# Side-chain swaps in a minibinder against a PTS subunit IIA

The target is PTS sugar transporter subunit IIA from an unclassified Bosea: MNIATFLRAEDIALDLSAANKQAAIEAASELLCPGEDACRKAVLQALLAREQLGSTGLGRGVALPHARSNTLAAPRIALMRLEQSVDFGAADGDPVDLVLAVIWPAEAMDDFLGTLSKFCKMLREPRLLQGLRDVATPEEASELLRLTAEQTAGPDKARA

The starting design is a 64-residue minibinder: SVENMSEEEMDRILREILKEEKRRNGEEGEDEEEDFYIILELKKKFPFDLRELIQEFLEKKAKQ

Folding the sequences together gives this model.
Amino acid sequence: MNIATFLRAEDIALDLSAANKQAAIEAASELLCPGEDACRKAVLQALLAREQLGSTGLGRGVALPHARSNTLAAPRIALMRLEQSVDFGAADGDPVDLVLAVIWPAEAMDDFLGTLSKFCKMLREPRLLQGLRDVATPEEASELLRLTAEQTAGPDKARA
Amino acid sequence: SVENMSEEEMDRILREILKEEKRRNGEEGEDEEEDFYIILELKKKFPFDLRELIQEFLEKKAKQ
Repeated sequence: MNIATFLRAEDIALDLSAANKQAAIEAASELLCPGEDACRKAVLQALLAREQLGSTGLGRGVALPHARSNTLAAPRIALMRLEQSVDFGAADGDPVDLVLAVIWPAEAMDDFLGTLSKFCKMLREPRLLQGLRDVATPEEASELLRLTAEQTAGPDKARA
Repeated sequence: SVENMSEEEMDRILREILKEEKRRNGEEGEDEEEDFYIILELKKKFPFDLRELIQEFLEKKAKQ
């Protein structure tokens, strides 16, 4: 399963205001569970609990909050660009303005390593990070992510 | 227990997990070494997550 194909424009929010890491994770839970209050609360609790075990900051202004929740039948992904960078405690000391949040069903984290590896490959690309910071709409961000995923995966997806 | 596992054994199991994921997705052998290298870097950043994944993998294997 390629989680990048599940990140639609409606799962992307640009220029969000968040005062700190907790507020950014709260905003992520709203995107992951839109209009679903029980899901949102459970996801928020899971993301915050996971963050307490150690920062999900990847460096270069990117964070990858992730957790499991029993309110989901399938993984969900959300991308946020923050209007102001916030401290996530990333090892490189850089504050975070790009948050890619991932929630998995509680029973399994199918494709966890492959998914994280693909996201980390993409998120190391300076052109992708700059492009995400420059796009004007969630639709442009979604298309940029799709194109970058195809470039880092190579042509083997055409033969699958 | 995963808490007492050597780093070398953890790395071996992570490679096994990655291979199984790729086989399930029809990607067997594709980018395996590059992806595994990235996973080792992820282990430095997210050690608790990878230990939890290893534990679940071993528990599932024991019940098959």

The site centres on a target helix bearing hydrophobic Phe112, Leu113 and Leu116, followed by basic Lys118 and Lys121. The preceding loop supplies Met109, Asp110 and Asp111, and an adjoining patch includes Arg50, Thr56, Leu58, His66 and Arg68.

All structures and effects here are computed by comparing predicted interfaces, and none is measured. Each step makes two swaps in the incumbent, the best binder so far.

## Step 1: p.Glu28Pro/p.Lys45Phe

Binder Glu28, in a loop, has no steady contact, while Lys45 in helix 2 hydrogen-bonds to the backbone of target Leu58. The prediction is a probable loss in affinity. Phe45 rests against Leu58 without the hydrogen bond, and binder Phe46 loses target Thr56. Pro28 makes no steady contact but might strain its loop, so the cause is unresolved.

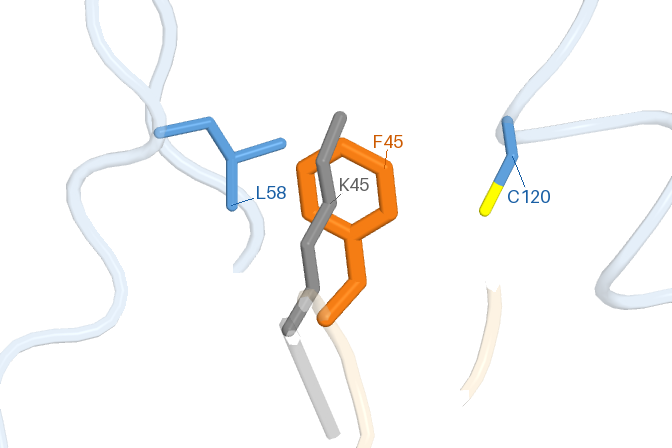
Swap p.Lys45Phe near target Leu58 and Cys120, with the old side chain gray, the new one orange and target residues blue. These views use one predicted model apiece and draw its polar contacts as dashes; the text goes by what most predictions agree on, which may be fewer bonds.

## Step 2: p.Glu27Val/p.Leu53Phe

Binder loop residue Glu27 forms a salt bridge with target Lys118, and Leu53 in helix 3 lies against target Phe112 and Leu113. The computed outcome is negative for binding. Val27 gives up the bridge, and Phe53 keeps only Phe112. A rigid ring may fit this hydrophobic spot poorly.

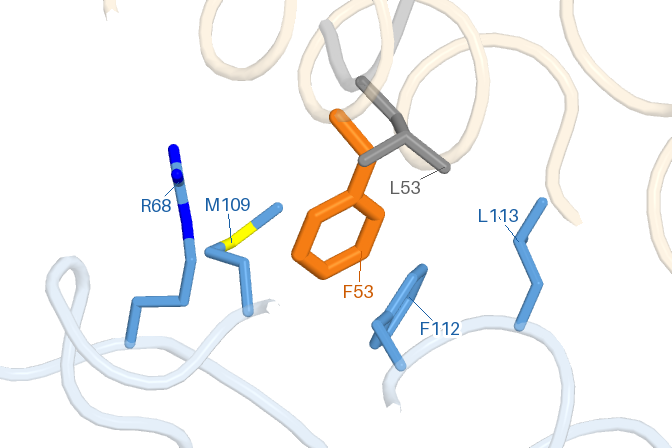
Swap p.Leu53Phe with target Arg68, Met109, Phe112 and Leu113.

## Step 3: p.Glu34Trp/p.Asp35Ile

In helix 2, binder Glu34 leans on target Lys121, while Asp35 pairs with its charge and hydrogen-bonds to target Ser117. In predicted binding, the incumbent has a large advantage. The variant cannot be placed reliably, so its contacts are unknown. Replacing two acids beside a lysine with hydrophobic groups plausibly removes an electrostatic anchor.

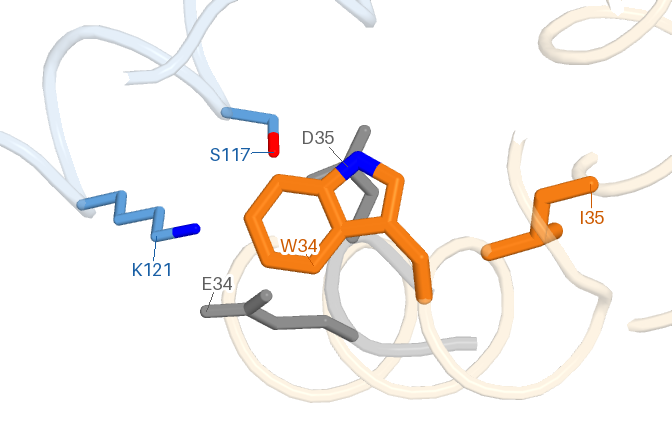
Swaps p.Glu34Trp/p.Asp35Ile by target Ser117 and Lys121.

## Step 4: p.Ile38Tyr/p.Lys45Asn

Binder Ile38 in helix 2 covers target Ser117 and Lys121, and Lys45 bonds to the target's Leu58 backbone. Judged against the incumbent, the pair confers essentially no change in modelled binding. Tyr38 reaches on to target Arg124, while Asn45 touches Leu58 without a hydrogen bond. Gains and losses may cancel.

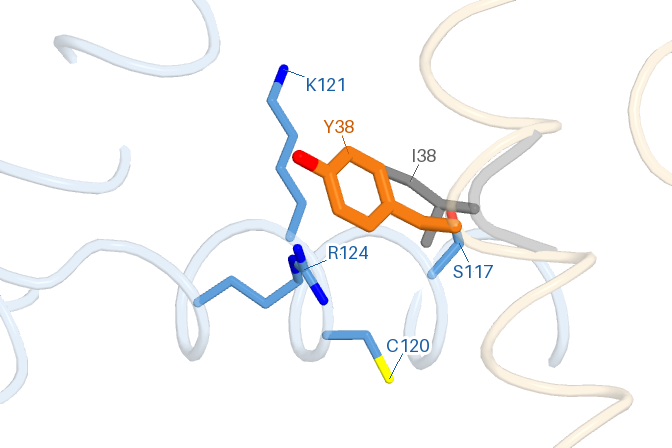
Swap p.Ile38Tyr with target Ser117, Cys120, Lys121 and Arg124.

## Step 5: p.Phe48His/p.Leu50Met

In helix 3, binder Phe48 meets the target's Leu53, and binder Leu50 meets target Leu113. These swaps strengthen the predicted association, and the variant becomes the incumbent. Both new residues keep the same partners, and binder Ile38 gains target Cys120. The contacts explain little, although flexible methionine may settle more comfortably against Leu113.

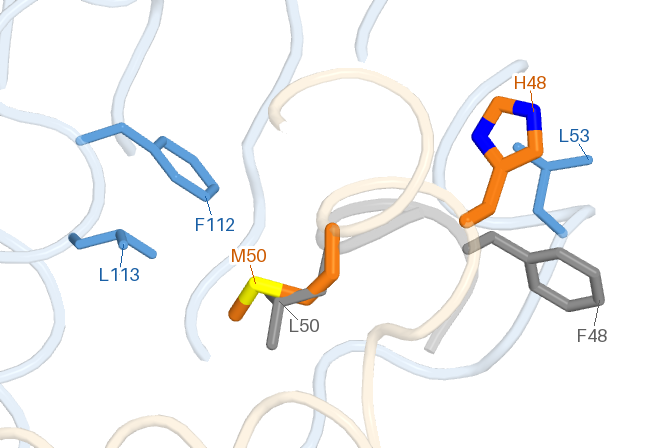
Swaps p.Phe48His/p.Leu50Met with target Leu53, Phe112 and Leu113.

## Step 6: p.Leu53Ile/p.Glu56Tyr

Binder Leu53 sits on target Phe112 and Leu113, and Glu56, a turn along helix 3, pairs with target Arg68. Expected affinity moves upward, and both swaps join the incumbent. Ile53 adds target Met109 to its partners, while Tyr56 lies against Met109 and Asp110 and hydrogen-bonds to the latter. Covering this target loop apparently outweighs the lost salt bridge.

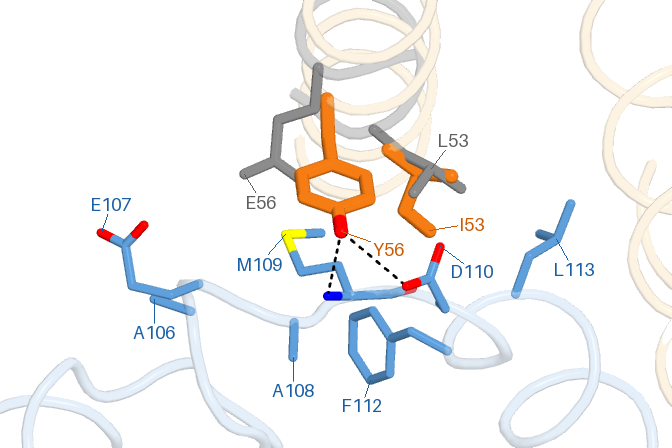
Swaps p.Leu53Ile/p.Glu56Tyr with target Met109, Asp110, Phe112 and Leu113.

## Step 7: p.Phe46Asn/p.Lys60Arg

Binder Phe46, in the loop before helix 3, nestles against target Thr56, Leu58 and His66. Lys60 in helix 3 pairs with target Asp110. The model points to a probable loss in affinity. Arg60 preserves the bridge, but Asn46 touches only target Arg50. Leaving the ring's patch uncovered is the likelier cost.

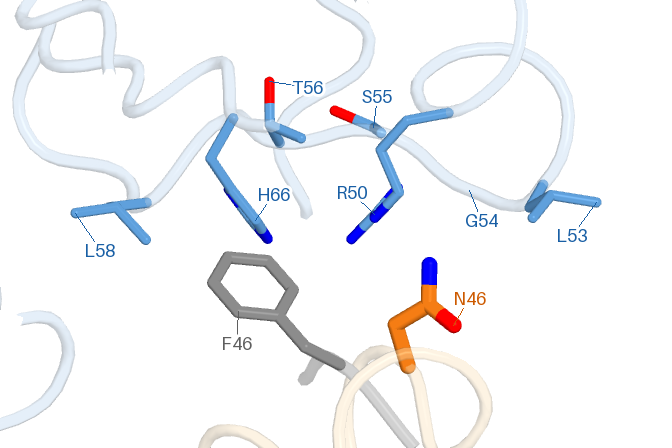
Swap p.Phe46Asn with target Arg50, Thr56, Leu58 and His66.

## Step 8: p.Lys45Phe/p.Phe46Ser

Binder Lys45 now only grazes target Leu58, while Phe46 occupies the patch described above. The computed outcome is flat for binding, so the incumbent stays. Phe45 takes over target Thr56, Leu58 and His66 and adds Leu64, while Ser46 hydrogen-bonds to target Arg50 and His66. It seems that either position can supply the ring.

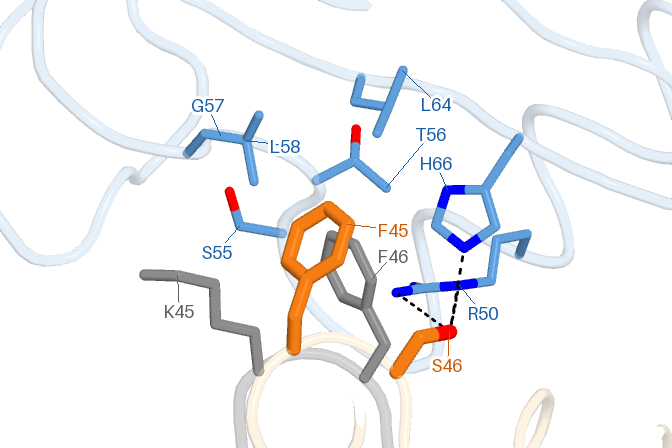
Swaps p.Lys45Phe/p.Phe46Ser with target Arg50, Thr56, Leu58, Leu64 and His66.

## Step 9: p.Asp35Thr/p.Ile53Leu

Binder Asp35 pairs with target Lys121, and Ile53 spans target Met109, Phe112 and Leu113. The predicted advantage goes to the incumbent. Thr35 has no steady partner, binder Leu53 misses Phe112, and binder Asp31 also releases Lys121. Lost charge pairing, looser packing or both could be responsible.

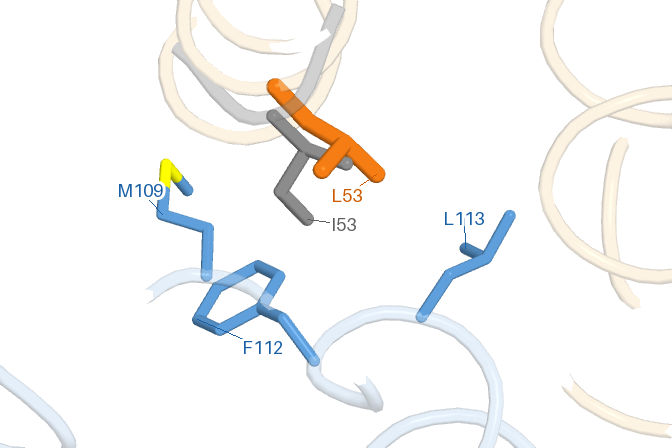
Swap p.Ile53Leu with target Met109, Phe112 and Leu113.

## Step 10: p.Ile54Met/p.Tyr56Glu

Binder Ile54 in helix 3 makes no steady contact, whereas Tyr56 engages target Met109 and Asp110. The pair confers diminished binding in the model. Met54 stays off the target, and Glu56 recovers target Arg68 and keeps Met109 but loses Asp110. Tyrosine's broad ring and hydrogen-bonding hydroxyl probably suit this acidic loop better than a carboxylate.

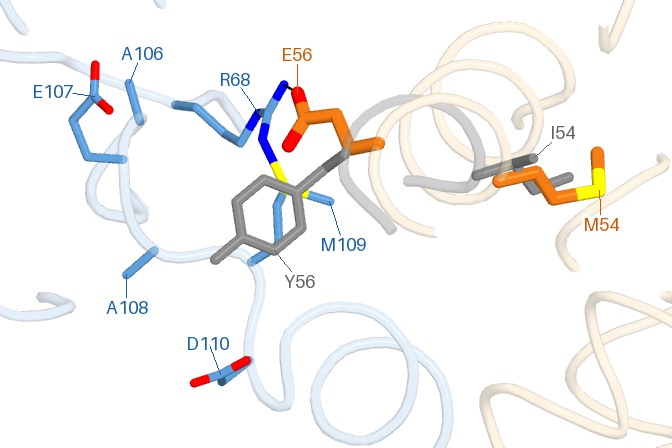
Swaps p.Ile54Met/p.Tyr56Glu with target Arg68, Met109 and Asp110.

## Step 11: p.Glu27Gln/p.Glu30Asp

In the binder's first loop, Glu27 pairs with target Lys118, and Glu30 has no steady partner. These swaps leave the predicted association about the same. Gln27 drops its bridge while Asp30 forms one with target Lys157, so one peripheral charge pair may replace another.

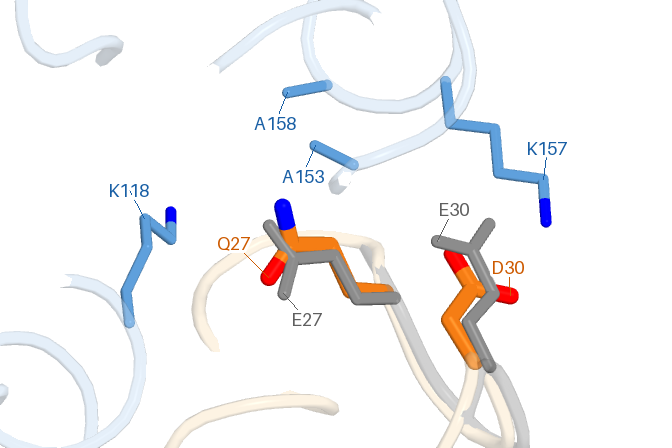
Swaps p.Glu27Gln/p.Glu30Asp near target Lys118 and Lys157.

## Step 12: p.Ile38Tyr/p.Ile53Lys

Binder Ile38 rests on target Ser117 and Lys121, and Ile53 on target Met109, Phe112 and Leu113. Expected affinity moves sharply downward. Tyr38 adds target Cys120 and Arg124, and Lys53 keeps its neighbours and hydrogen-bonds to the Met109 backbone, but binder Asp31 and Asp35 release Lys121. Since Tyr38 is tolerated in step 4, the likelier penalty is placing a charge among hydrophobic side chains.

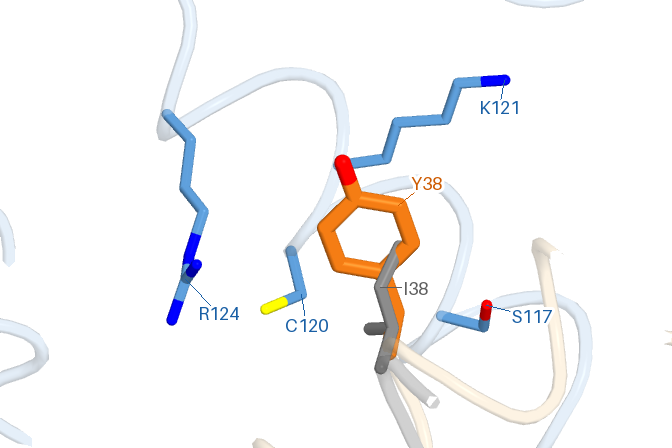
Swap p.Ile38Tyr with target Ser117, Cys120, Lys121 and Arg124.

## Step 13: p.Glu27Met/p.Glu34Lys

Binder Glu27 and Glu34 form salt bridges with target Lys118 and Lys121, respectively. The prediction is probably no real difference in affinity. Met27 merely brushes target Ala153, and Lys34 has no steady contact. Both bridges look dispensable, perhaps because water screens them and other binder acids still serve Lys121.

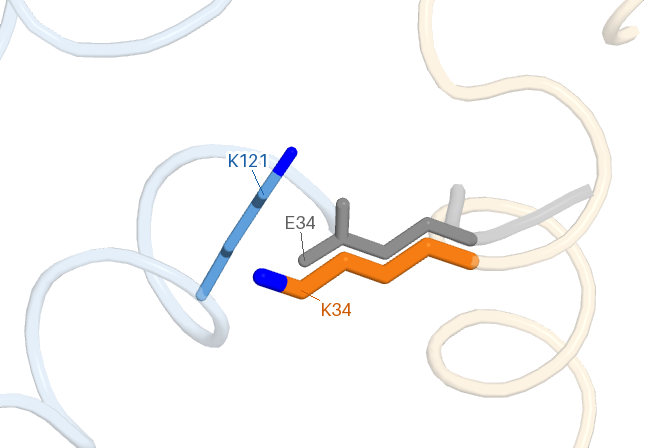
Swap p.Glu34Lys near target Lys121.

## Step 14: p.Leu14Phe/p.Arg24Asn

In helix 1, binder Leu14 touches target Leu113, and Arg24 pairs with target Asp111. The computed outcome is negative for binding. Phe14 scarcely meets Leu113, and the short, neutral Asn24 has no steady partner. Either lost interaction could explain the decline.

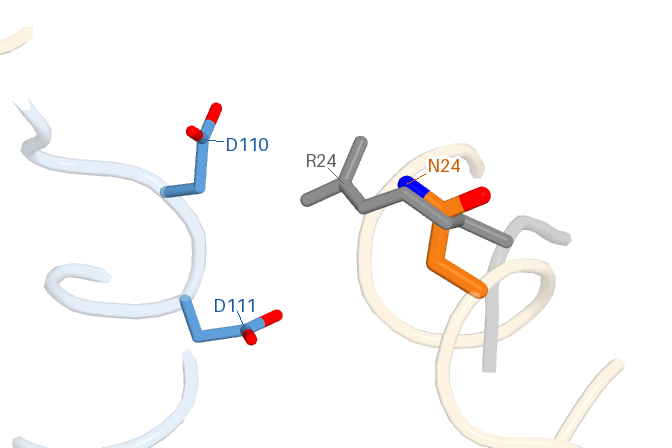
Swap p.Arg24Asn near target Asp110 and Asp111.

## Step 15: p.Met50Leu/p.Tyr56Glu

Binder Met50 lies against target Leu113, and Tyr56 against target Met109 and Asp110. Predicted binding favors the incumbent by a wide margin. Leu50 only skims Leu113, and Glu56 again trades Asp110 for target Arg68. The drop exceeds that of step 10, which shares p.Tyr56Glu, suggesting that methionine's reach at position 50 matters.

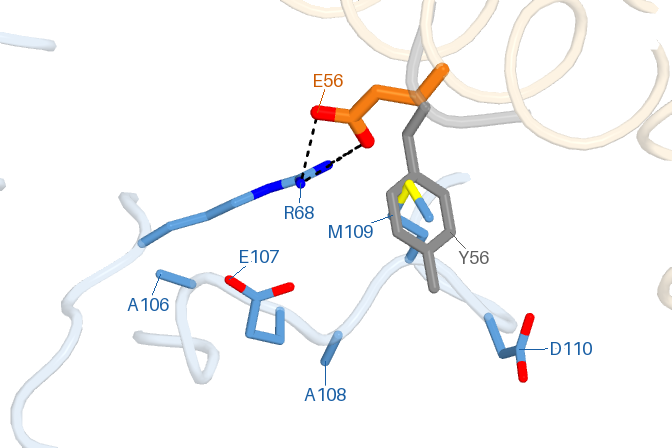
Swap p.Tyr56Glu with target Arg68, Met109 and Asp110.

## Step 16: p.Arg24Tyr/p.Phe46Val

Binder Arg24 pairs with target Asp111, and Phe46 covers target Thr56, Leu58 and His66. The pair confers greatly diminished binding in the model. Tyr24 finds no steady partner, and Val46 just grazes target Arg50 and His66. The two losses probably add up, and unlike in step 8, no neighbouring ring fills the patch.

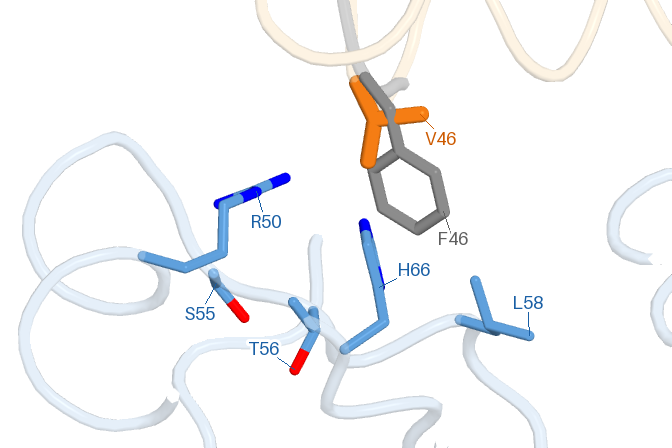
Swap p.Phe46Val with target Arg50, Thr56, Leu58 and His66.

## Step 17: p.Glu34Phe/p.Ile53Val

Binder Glu34 pairs with target Lys121, and Ile53 contacts target Met109, Phe112 and Leu113. These swaps do not appreciably alter the predicted association. Phe34 leans on Lys121 without a bridge, and Val53 retains every partner. Valine, β-branched like isoleucine, seems an adequate fit.

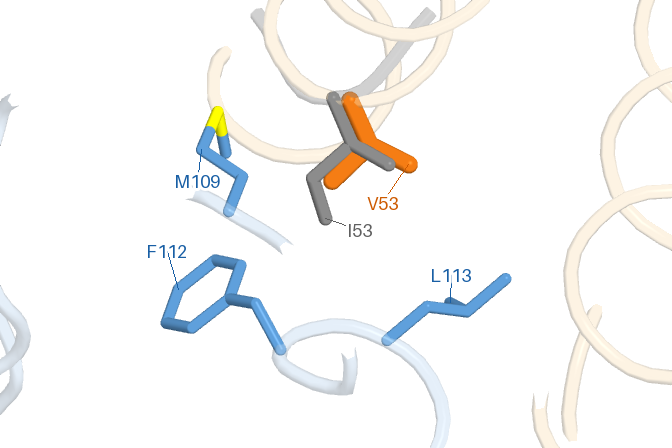
Swap p.Ile53Val with target Met109, Phe112 and Leu113.

## Step 18: p.Glu27Asp/p.Asp31Met

Binder loop residues Glu27 and Asp31 pair with target Lys118 and Lys121, respectively. Expected affinity hardly moves. Asp27 switches to target Lys157, Met31 makes no steady contact, and binder Glu34 loses its bridge too. Binder Asp35 remains paired with Lys121, which may be enough.

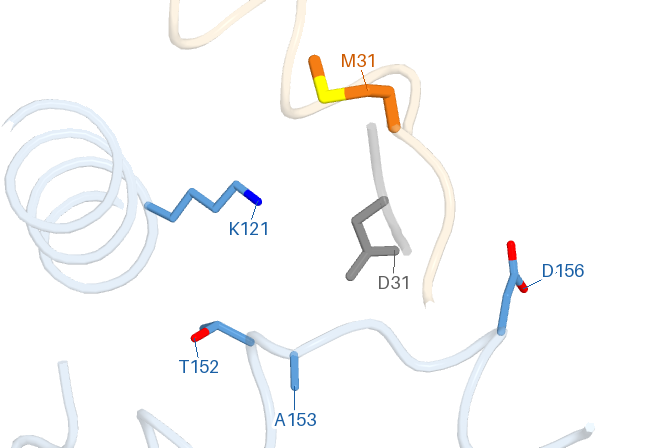
Swap p.Asp31Met near target Lys121, Thr152, Ala153 and Asp156.

## What the target wants from a binder

The best design carries p.Phe48His/p.Leu50Met/p.Leu53Ile/p.Glu56Tyr from steps 5 and 6: SVENMSEEEMDRILREILKEEKRRNGEEGEDEEEDFYIILELKKKFPHDMREIIQYFLEKKAKQ

It has a confidently modelled interface and is predicted to bind far better than the start.

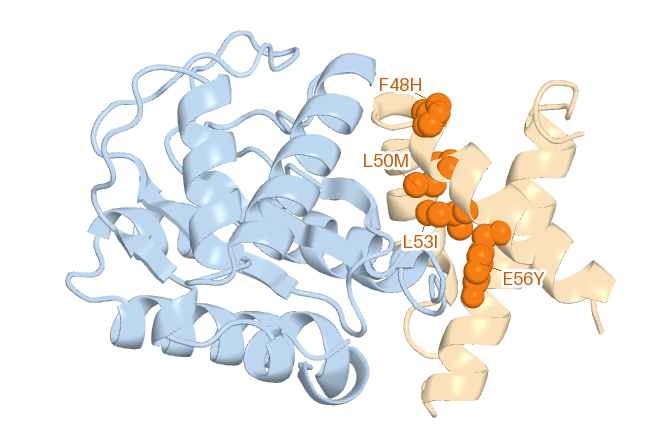
The final complex, with the target pale blue, the binder pale orange and the changed side chains as orange spheres.

The predictions favor a close hydrophobic fit around target Met109, Phe112 and Leu113, with methionine at binder position 50, isoleucine or valine at 53, and Leu14 retained. They favor tyrosine at binder position 56 to engage target Met109 and Asp110, and a phenylalanine at 46, or at 45 beside Ser46, to cover target Thr56, Leu58 and His66.

Among the binder's charges, Arg24 opposite target Asp111 and Asp35 opposite target Lys121 appear most worth keeping, while the acids at 27, 31 and 34 look individually replaceable. The predictions argue against lysine or a bulky ring at binder position 53, glutamate at 56, an uncovered Leu58 patch, and removing the acids at 34 and 35 together. Because every swap comes paired with another, these single-position preferences remain inferences.